Designing a minibinder against a DUF1330 domain

The target is a DUF1330 domain-containing protein from Phycisphaerales: MTQSRFELLVGLHVTDQDVYATYRKMMMPILEKYKGSFTYDFAVDQNFTSGAEHPINRLFVITFPDEQGRSQFFNDPDYKQVREKWFNPAVAGATIISSWITT

The starting binder has 78 residues: DEFEKAKKEAKEALESDDFEKFDFRRALEIKLKHKGFDVRVASLRMEGPDGKLRPIKDKKSKREFLEFLVRLYESEEQ

Modelled complex:
């Protein structure tokens, strides 16, 4: 049977692919601490229109045990340092397209 | 409507266990368009047990992705 999880589909405008790759590498141990994972990753070829105020050239699904786990991850002091150093310089925009609870 | 038709087709494909011709990329694009994001998805990859991204090619992986699409299609209706 399925176990409940909190999942988010996120669209990004990545402007520095190498720095973003480093972000993914550095954040992964912290994500795992909170039992999170990336389940899907999608390349975007063209952006015809967007509901976001930025282009989207990367999409992914990230999952956590629940919303509290996601919140704790984002408030983790080590994660905040990784985000500031590697995510913020590499990503010009981020939008949560959809979020849901999987049961 | 395009979204409702896509949702029905995804559920039917999953139940029939026959999705050889199911267009996974287009199905994702339709959901994104429903949310106001009209994009062309170039590739679909899933992270495997080894942490590496890989294409979705075998029937088991396709079934898992189709199950994900159905969950995605249903999640915002609650």
């Amino acid at each position: 049977m399925t176990q409940s999880r909190f999942e988010l589909l996120v669209g990004l405008h990545v402007t520095d692919q190498d720095v973003y790759a480093t972000y993914r590498k550095m954040m992964m141990p912290i994500l795992e601490k909170y039992k999170g994972s990336f389940t899907y990753d999608f390349a975007v070829d063209q952006n015809f229109t967007s509901g976001a105020e930025h282009p989207i050239n990367r999409l992914f699904v990230i999952t956590f045990p629940d919303e509290q786990g996601r919140s704790q991850f984002f408030n983790d002091p080590d994660y905040k340092q990784v985000r500031e150093k590697w995510f913020n310089p590499a990503v010009a925009g981020a939008t949560i397209i959809s979020s849901w609870i999987t049961t | 409507d395009e979204f409702e038709k896509a949702k029905k087709e995804a559920k039917e494909a999953l139940e029939s266990d026959d999705f050889e011709k199911f267009d996974f990329r287009r199905a994702l694009e339709i959901k994104l368009k429903h949310k106001g994001f009209d994009v062309r998805v170039a590739s679909l990859r899933m992270e495997g047990p080894d942490g590496k991204l890989r294409p979705i090619k075998d029937k088991k992986s396709k079934r898992e992705f189709l199950e994900f699409l159905v969950r995605l299609y249903e999640s915002e209706e609650q």

The site is mostly β-sheet. The binder's first strand pairs, backbone to backbone, with the target between Asp41 and Gly51, while its helices cover target Tyr40, Phe42, Leu59, Val61, Ile97 and Trp100. All structures and binding outcomes here come from computation, not experiment. Each round mutates the current lead, initially the starting binder, and is judged against it.

Problem: What does F37L/R45Y do to the starting binder?

Solution: Computed binding goes down. Binder Phe37, early in the pairing strand, spreads across target Ser50, Gly51, Ala52, Ile56, Thr95 and Ile97; leucine reaches only Ala52, Ile56 and Ile97. Further along, binder Tyr45 touches target Ala43 but lacks arginine's backbone hydrogen bond to target Asp41. Backbone bonds to target Thr49 and Gly51 also disappear, suggesting looser pairing.

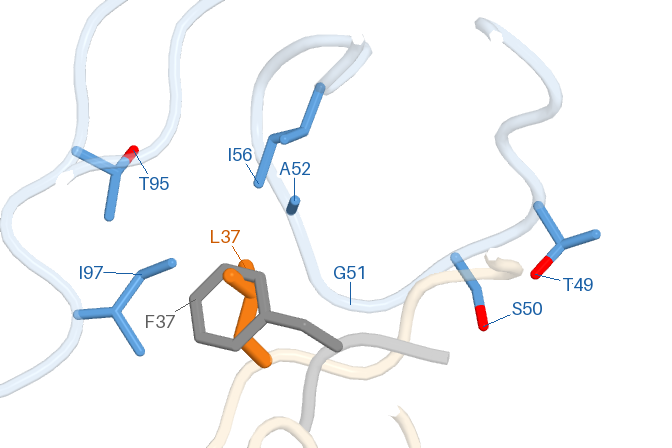
F37L near target Ala52, Ile56 and Ile97, with the old side chain gray, the new one orange and target residues blue. Dashes in these pictures mark polar contacts in a single prediction; the text counts only contacts that most of the models share.

Problem: How does F37L/R40I/F68M/S75I compare?

Solution: It scores below the current lead. Binder Leu37 covers just target Ala52 and Ile97, and Ile40 gives up the backbone bonds to target Asp45 and Gln46. In the binder's third helix, Met68 keeps target Tyr40 and Phe42 but misses Val61 and Trp100. Binder Ile75 meets target Trp100 as serine did. Any of these losses could contribute.

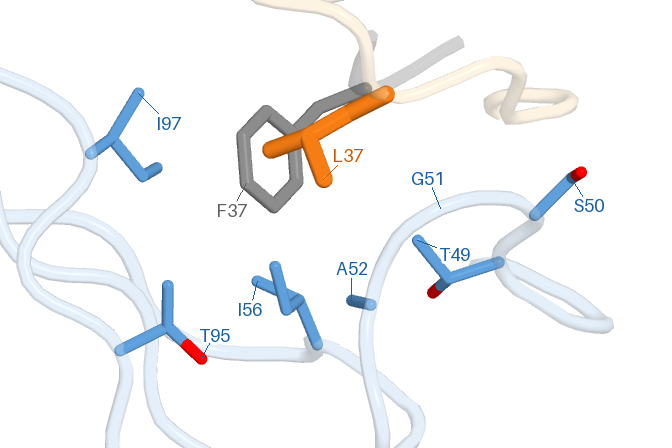
F37L beside target Ala52, Ile56 and Ile97.

Problem: What follows from E47M/L72I?

Solution: Predicted binding is essentially unchanged, so the current lead stays. The pose shifts. On the binder's strand, Met47 packs against target Asp41 and bonds to its backbone, where glutamate only grazed the target. Helical position 72 trades target Trp100 for Leu9. Gains and losses appear to cancel.

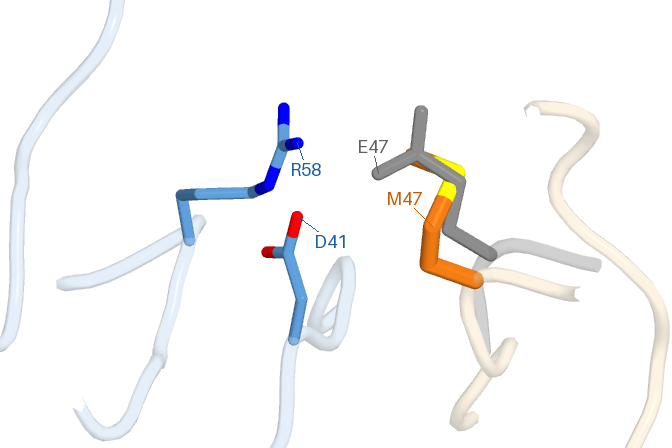
E47M near target Asp41 and Arg58, with the old binder laid onto the new pose.

Problem: What happens with K35G/R40A?

Solution: The variant scores about level with the current lead and is not adopted. Binder Gly35, in the second helix, loses lysine's contact with target Ile97. Binder Ala40 retains the backbone bonds to target Asp45 and Gln46, which suggests that pairing here does not require arginine.

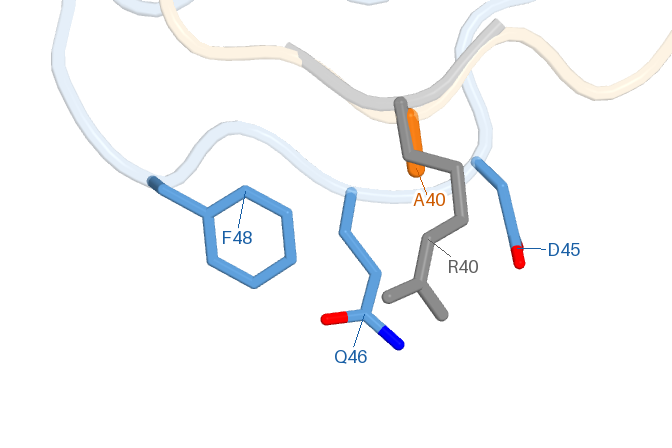
R40A beside target Asp45, Gln46 and Phe48.

Problem: Where does F37R/D38S/F65T leave the design?

Solution: The modelled interface deteriorates. Binder Arg37 makes a salt bridge with target Glu53 and hydrogen bonds to His54 and Thr95, but keeps only Ile56 of the ring's packing partners. Binder Ser38 drops the backbone bond to target Phe48. Thr65, in the binder's third helix, hardly reaches target Tyr40 and leaves Phe42. The polar gains apparently cannot repay these losses.

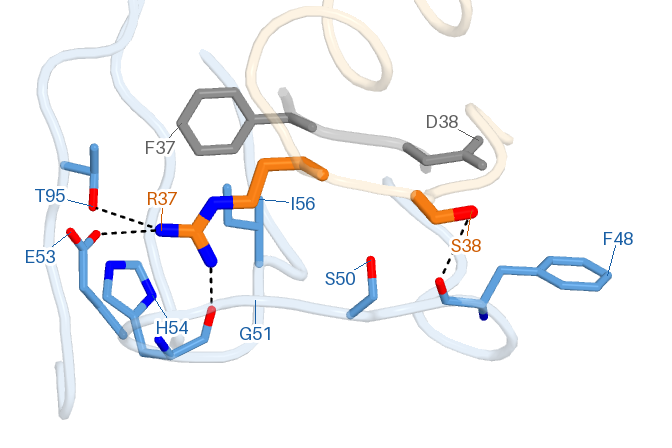
F37R/D38S among target Phe48, Glu53, His54, Ile56 and Thr95.

Problem: What is the effect of L28Q/D38E/R40P/L72M?

Solution: Predicted binding is sharply reduced, and the binder cannot be placed reliably. Proline lacks an amide hydrogen, so it plausibly disrupts the pairing of binder position 40 with target Asp45 and Gln46. Binder Gln28 also puts a polar group where leucine met target Phe42. Neither explanation is tested alone.

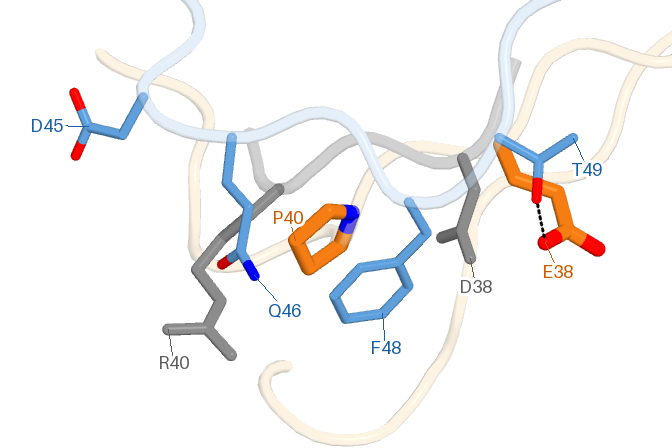
D38E/R40P with target Asp45, Gln46, Phe48 and Thr49.

Problem: How does D38T/V41W/F68I fare?

Solution: It scores far below the current lead, again without a trustworthy pose. Tryptophan may crowd the strand where binder Val41 skimmed target Phe42, Ala43 and Val44. Binder position 68 also loses the ring that spanned target Tyr40, Phe42, Val61 and Trp100. The actual cause remains uncertain.

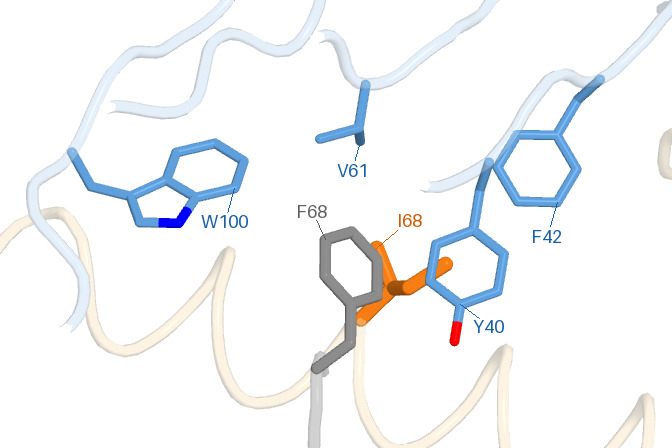
F68I with target Tyr40, Phe42, Val61 and Trp100.

Problem: What does K5E/M46G change?

Solution: Computed binding goes up greatly, and this becomes the current lead. Position 5, in the binder's first helix, has no lasting target contact either way. On the strand, glycine removes the methionine that rested on target Tyr40, and binder Ile56 now packs there. The vacated space may permit a better fit, but the contacts do not clearly explain so large a gain.

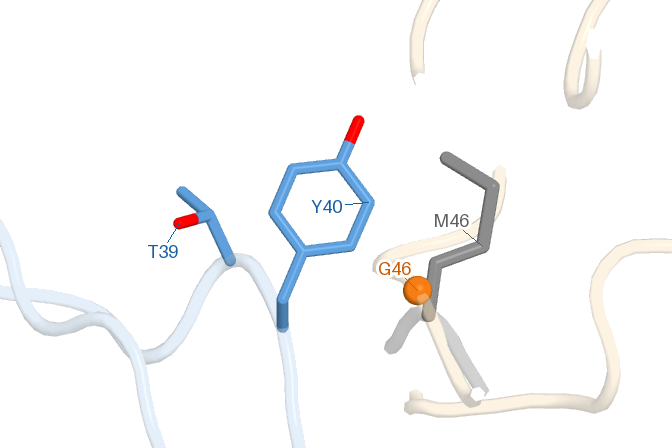
M46G next to target Thr39 and Tyr40.

Problem: With K5E/M46G in place, what does R40F/R71T do?

Solution: The pair is predicted to weaken binding. Binder Phe40 preserves the backbone pairing but cannot form the salt bridge that arginine now makes with target Asp45. Thr71, in the binder's third helix, loses a salt bridge to target Glu7 and packing on Thr102. Removing positive charge opposite these acids is a plausible cost.

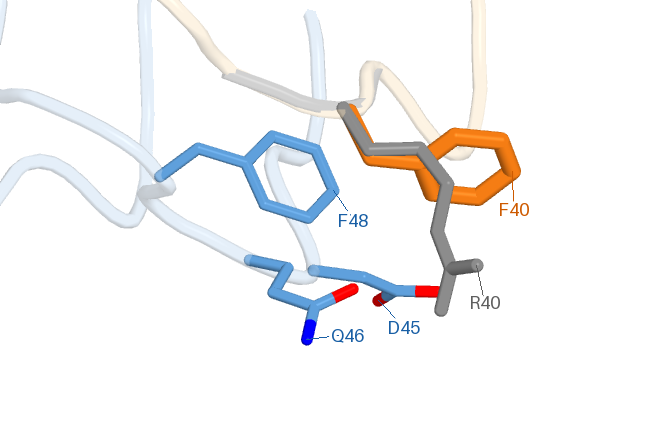
R40F beside target Asp45, Gln46 and Phe48.

Problem: What comes of V39H/L44Q/F65N?

Solution: The modelled interface deteriorates badly, and the pose moves. Binder His39 keeps target Val44 but exchanges Asn47 for Ile56, while neighbouring Asp38 loses its backbone bonds to target Phe48 and Thr49. Binder Gln44 lies against target Tyr40 and Phe42, and Asn65 replaces ring packing there with a hydrogen bond to Tyr40. Polar amides probably suit this aromatic surface poorly.

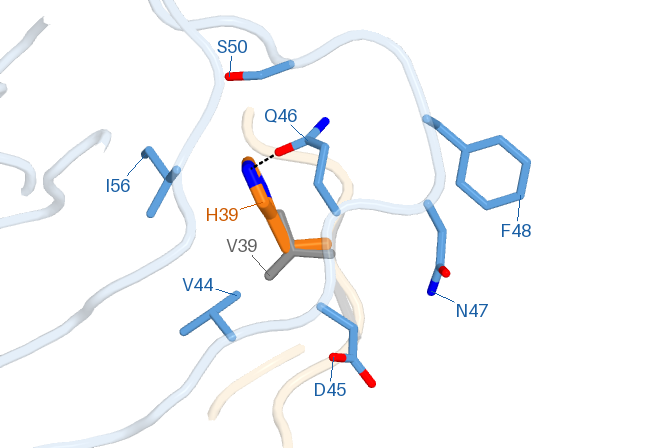
V39H near target Val44, Asn47 and Ile56.

Problem: How does the design respond to A42Y/F68I?

Solution: Computed binding goes down steeply. Binder Tyr42 adds target Val44 to alanine's contacts, but the strand's backbone bonds to target Phe48 and Thr49 vanish. Binder Ile68 holds target Tyr40 while losing Val61 and Trp100. Strand distortion and reduced aromatic coverage could both be responsible.

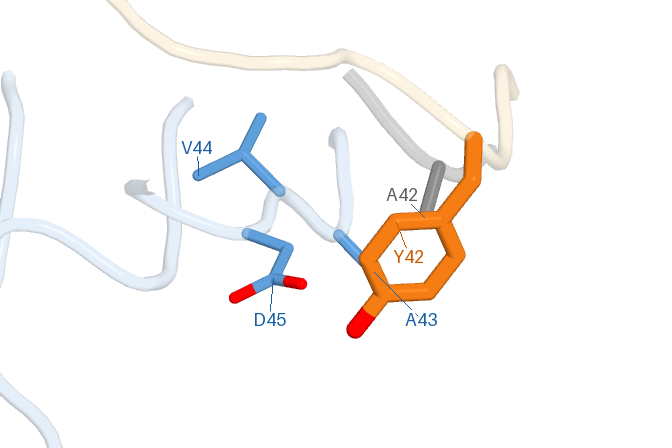
A42Y against target Ala43, Val44 and Asp45.

Problem: What about S43H/F68Q?

Solution: This scores far below the current lead. Binder His43 keeps serine's backbone bond to target Ala43. Binder Gln68 hydrogen-bonds to target Glu7 and still touches Tyr40 and Trp100, but leaves Val61. The salt bridges from binder Arg40 and Arg71 also break. Glutamine seems a poor substitute for a broad nonpolar ring.

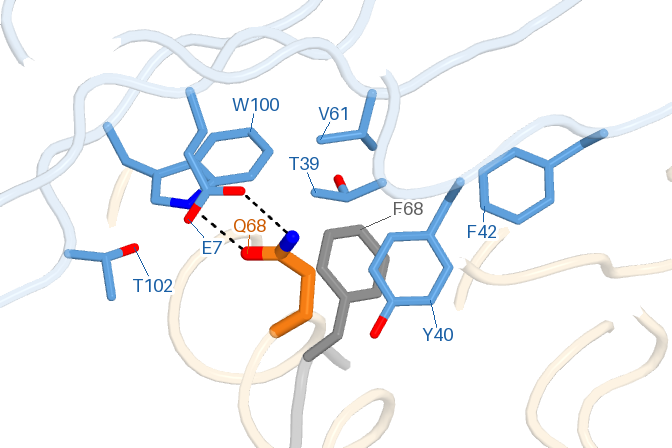
F68Q among target Glu7, Tyr40, Val61 and Trp100.

Problem: What results from K35F/V41I/E47K/L53M?

Solution: Predicted binding is improved, and all four mutations carry forward. Binder Phe35 extends from target Ile97 to Ser98, and Ile41 reaches target Phe42. Binder Lys47 adds a hydrogen bond to target Ser37. Met53, on the binder's second strand, lies along target Phe38, Thr39 and Tyr40, where leucine met Tyr40 and Asp41. Fuller nonpolar coverage may help, though no mutation can be credited individually.

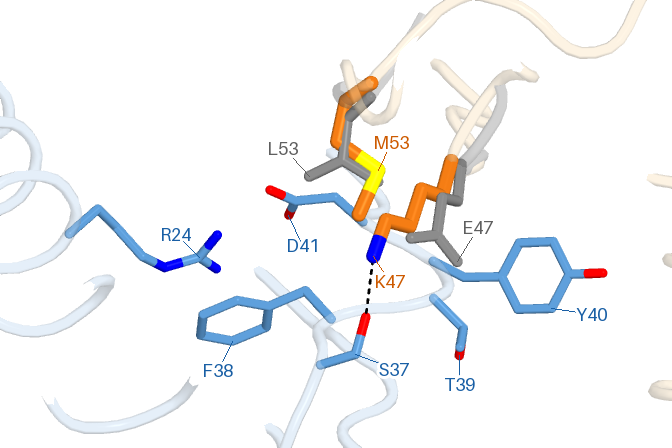
L53M/E47K along target Ser37, Phe38, Thr39 and Tyr40.

Problem: Building on that design, what does L44M/R45E/S75L do?

Solution: The modelled interface improves, making this the current lead. Binder Met44 stays on target Phe42. Binder Leu75, just past the third helix, gives up serine's hydrogen bond to target Ser98 and offers Trp100 a greasier partner. Binder Glu45 keeps its backbone bond to target Asp41 despite bringing like charges together, and binder Arg71 loses its salt bridge. These mixed changes leave the gain largely unexplained.

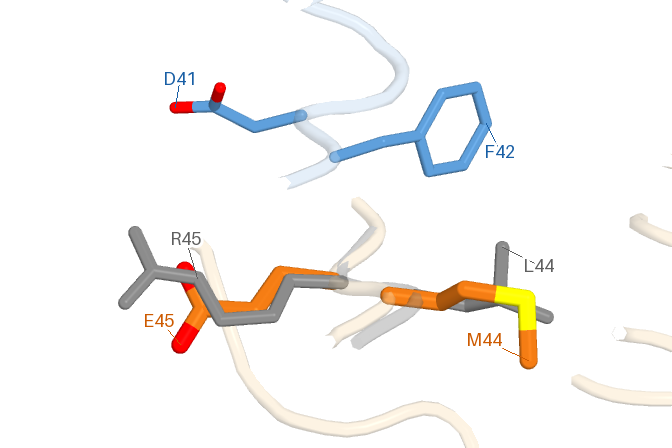
R45E/L44M beside target Asp41 and Phe42.

Problem: How does G36D/F37L/I41M turn out?

Solution: Predicted binding is reduced. In the binder's loop, Asp36 keeps glycine's backbone bond to target Gly51, and on the strand Met41 extends from target Phe42 to Val44 and Leu59. Binder Leu37, however, abandons target Ser50, Gly51 and Ala52. The missing ring is again a reasonable suspect.

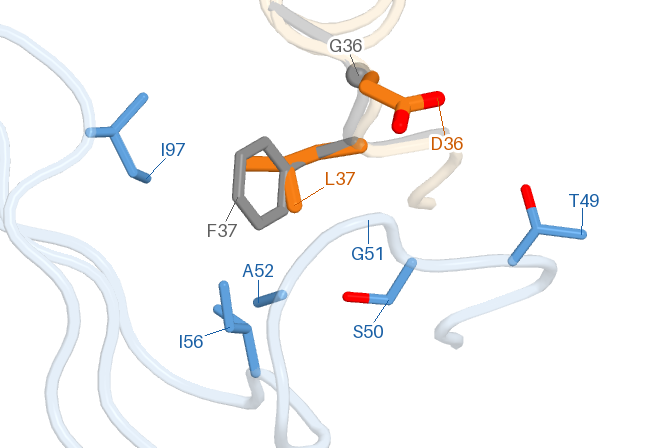
F37L/G36D near target Gly51, Ala52, Ile56 and Ile97.

Problem: What is the consequence of R40K/F65I/L72A?

Solution: The set is predicted to weaken binding considerably. Binder Lys40 preserves charge and pairing, yet loses arginine's salt bridge to target Asp45 and its extra hydrogen bond to Gln46. Binder Ile65 leaves target Phe42, and Ala72 falls short of target Trp100. Thinner packing beneath the third helix probably contributes.

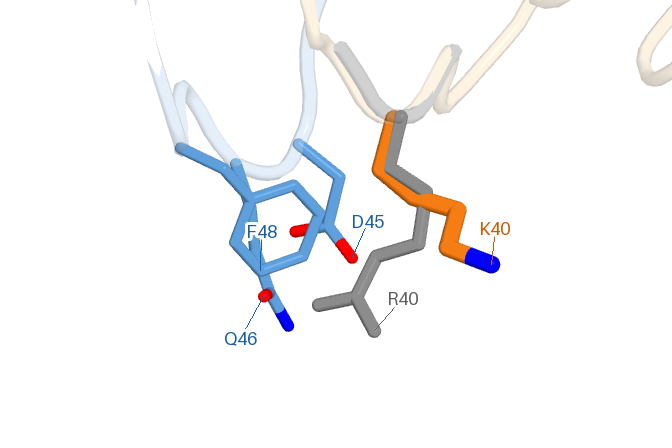
R40K beside target Asp45, Gln46 and Phe48.

Problem: How does L28K/A42M/E45Y/R71Y measure up?

Solution: It scores far below the current lead. Binder Lys28 loses leucine's contact with target Phe42, while Met42 touches the same residues as alanine. Binder Tyr45 removes the like-charge pairing with target Asp41, and Tyr71 moves from target Thr102 to Trp100. A charge in place of nonpolar packing at binder position 28 may outweigh any relief.

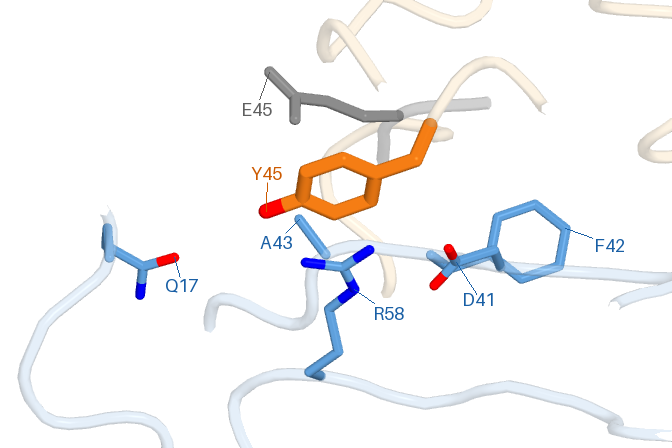
E45Y near target Asp41, Phe42 and Ala43, with the old binder laid onto the new pose.

The best design overall combines K5E/M46G, K35F/V41I/E47K/L53M and L44M/R45E/S75L. It scores far above the start, with a confidently predicted interface: DEFEEAKKEAKEALESDDFEKFDFRRALEIKLKHFGFDVRIASMEGKGPDGKMRPIKDKKSKREFLEFLVRLYELEEQ

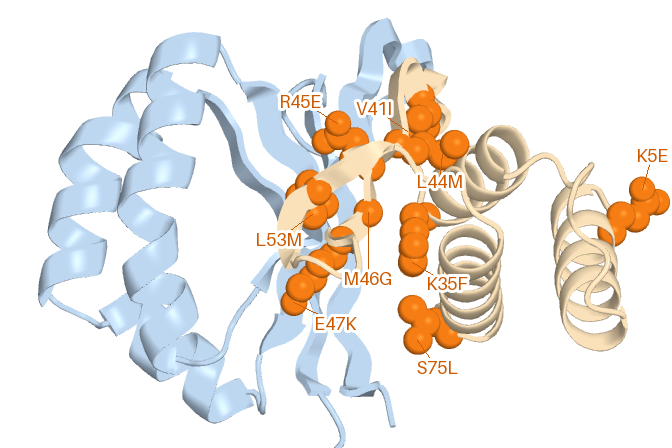
The final complex, with the target pale blue, the binder pale orange and side chains that differ from the start as orange spheres.

What does this target want from a binder? The predictions favor an intact pairing strand, from the loop at binder Gly36 through Lys47, anchored by aromatic rings: binder Phe37 over target Ala52, Ile56 and Ile97, Phe65 over target Tyr40 and Phe42, and Phe68 over target Tyr40, Val61 and Trp100. Every variant replacing one of these rings scores lower, although always alongside other mutations.

Around them, the predictions favor nonpolar side chains at binder positions 28, 41 and 44 for target Phe42, at 72 and 75 for target Trp100, and at 35 and 53 for the site's flanks. The best design keeps binder Ala42 and Gly46 small. Binder Arg40 suits target Asp45, though alanine is tolerated in an earlier background. The changes to avoid, by these predictions, are proline in the pairing strand, bulky replacements at binder positions 39 and 42, tryptophan at 41, and polar groups substituted for packing on the target's aromatic rings.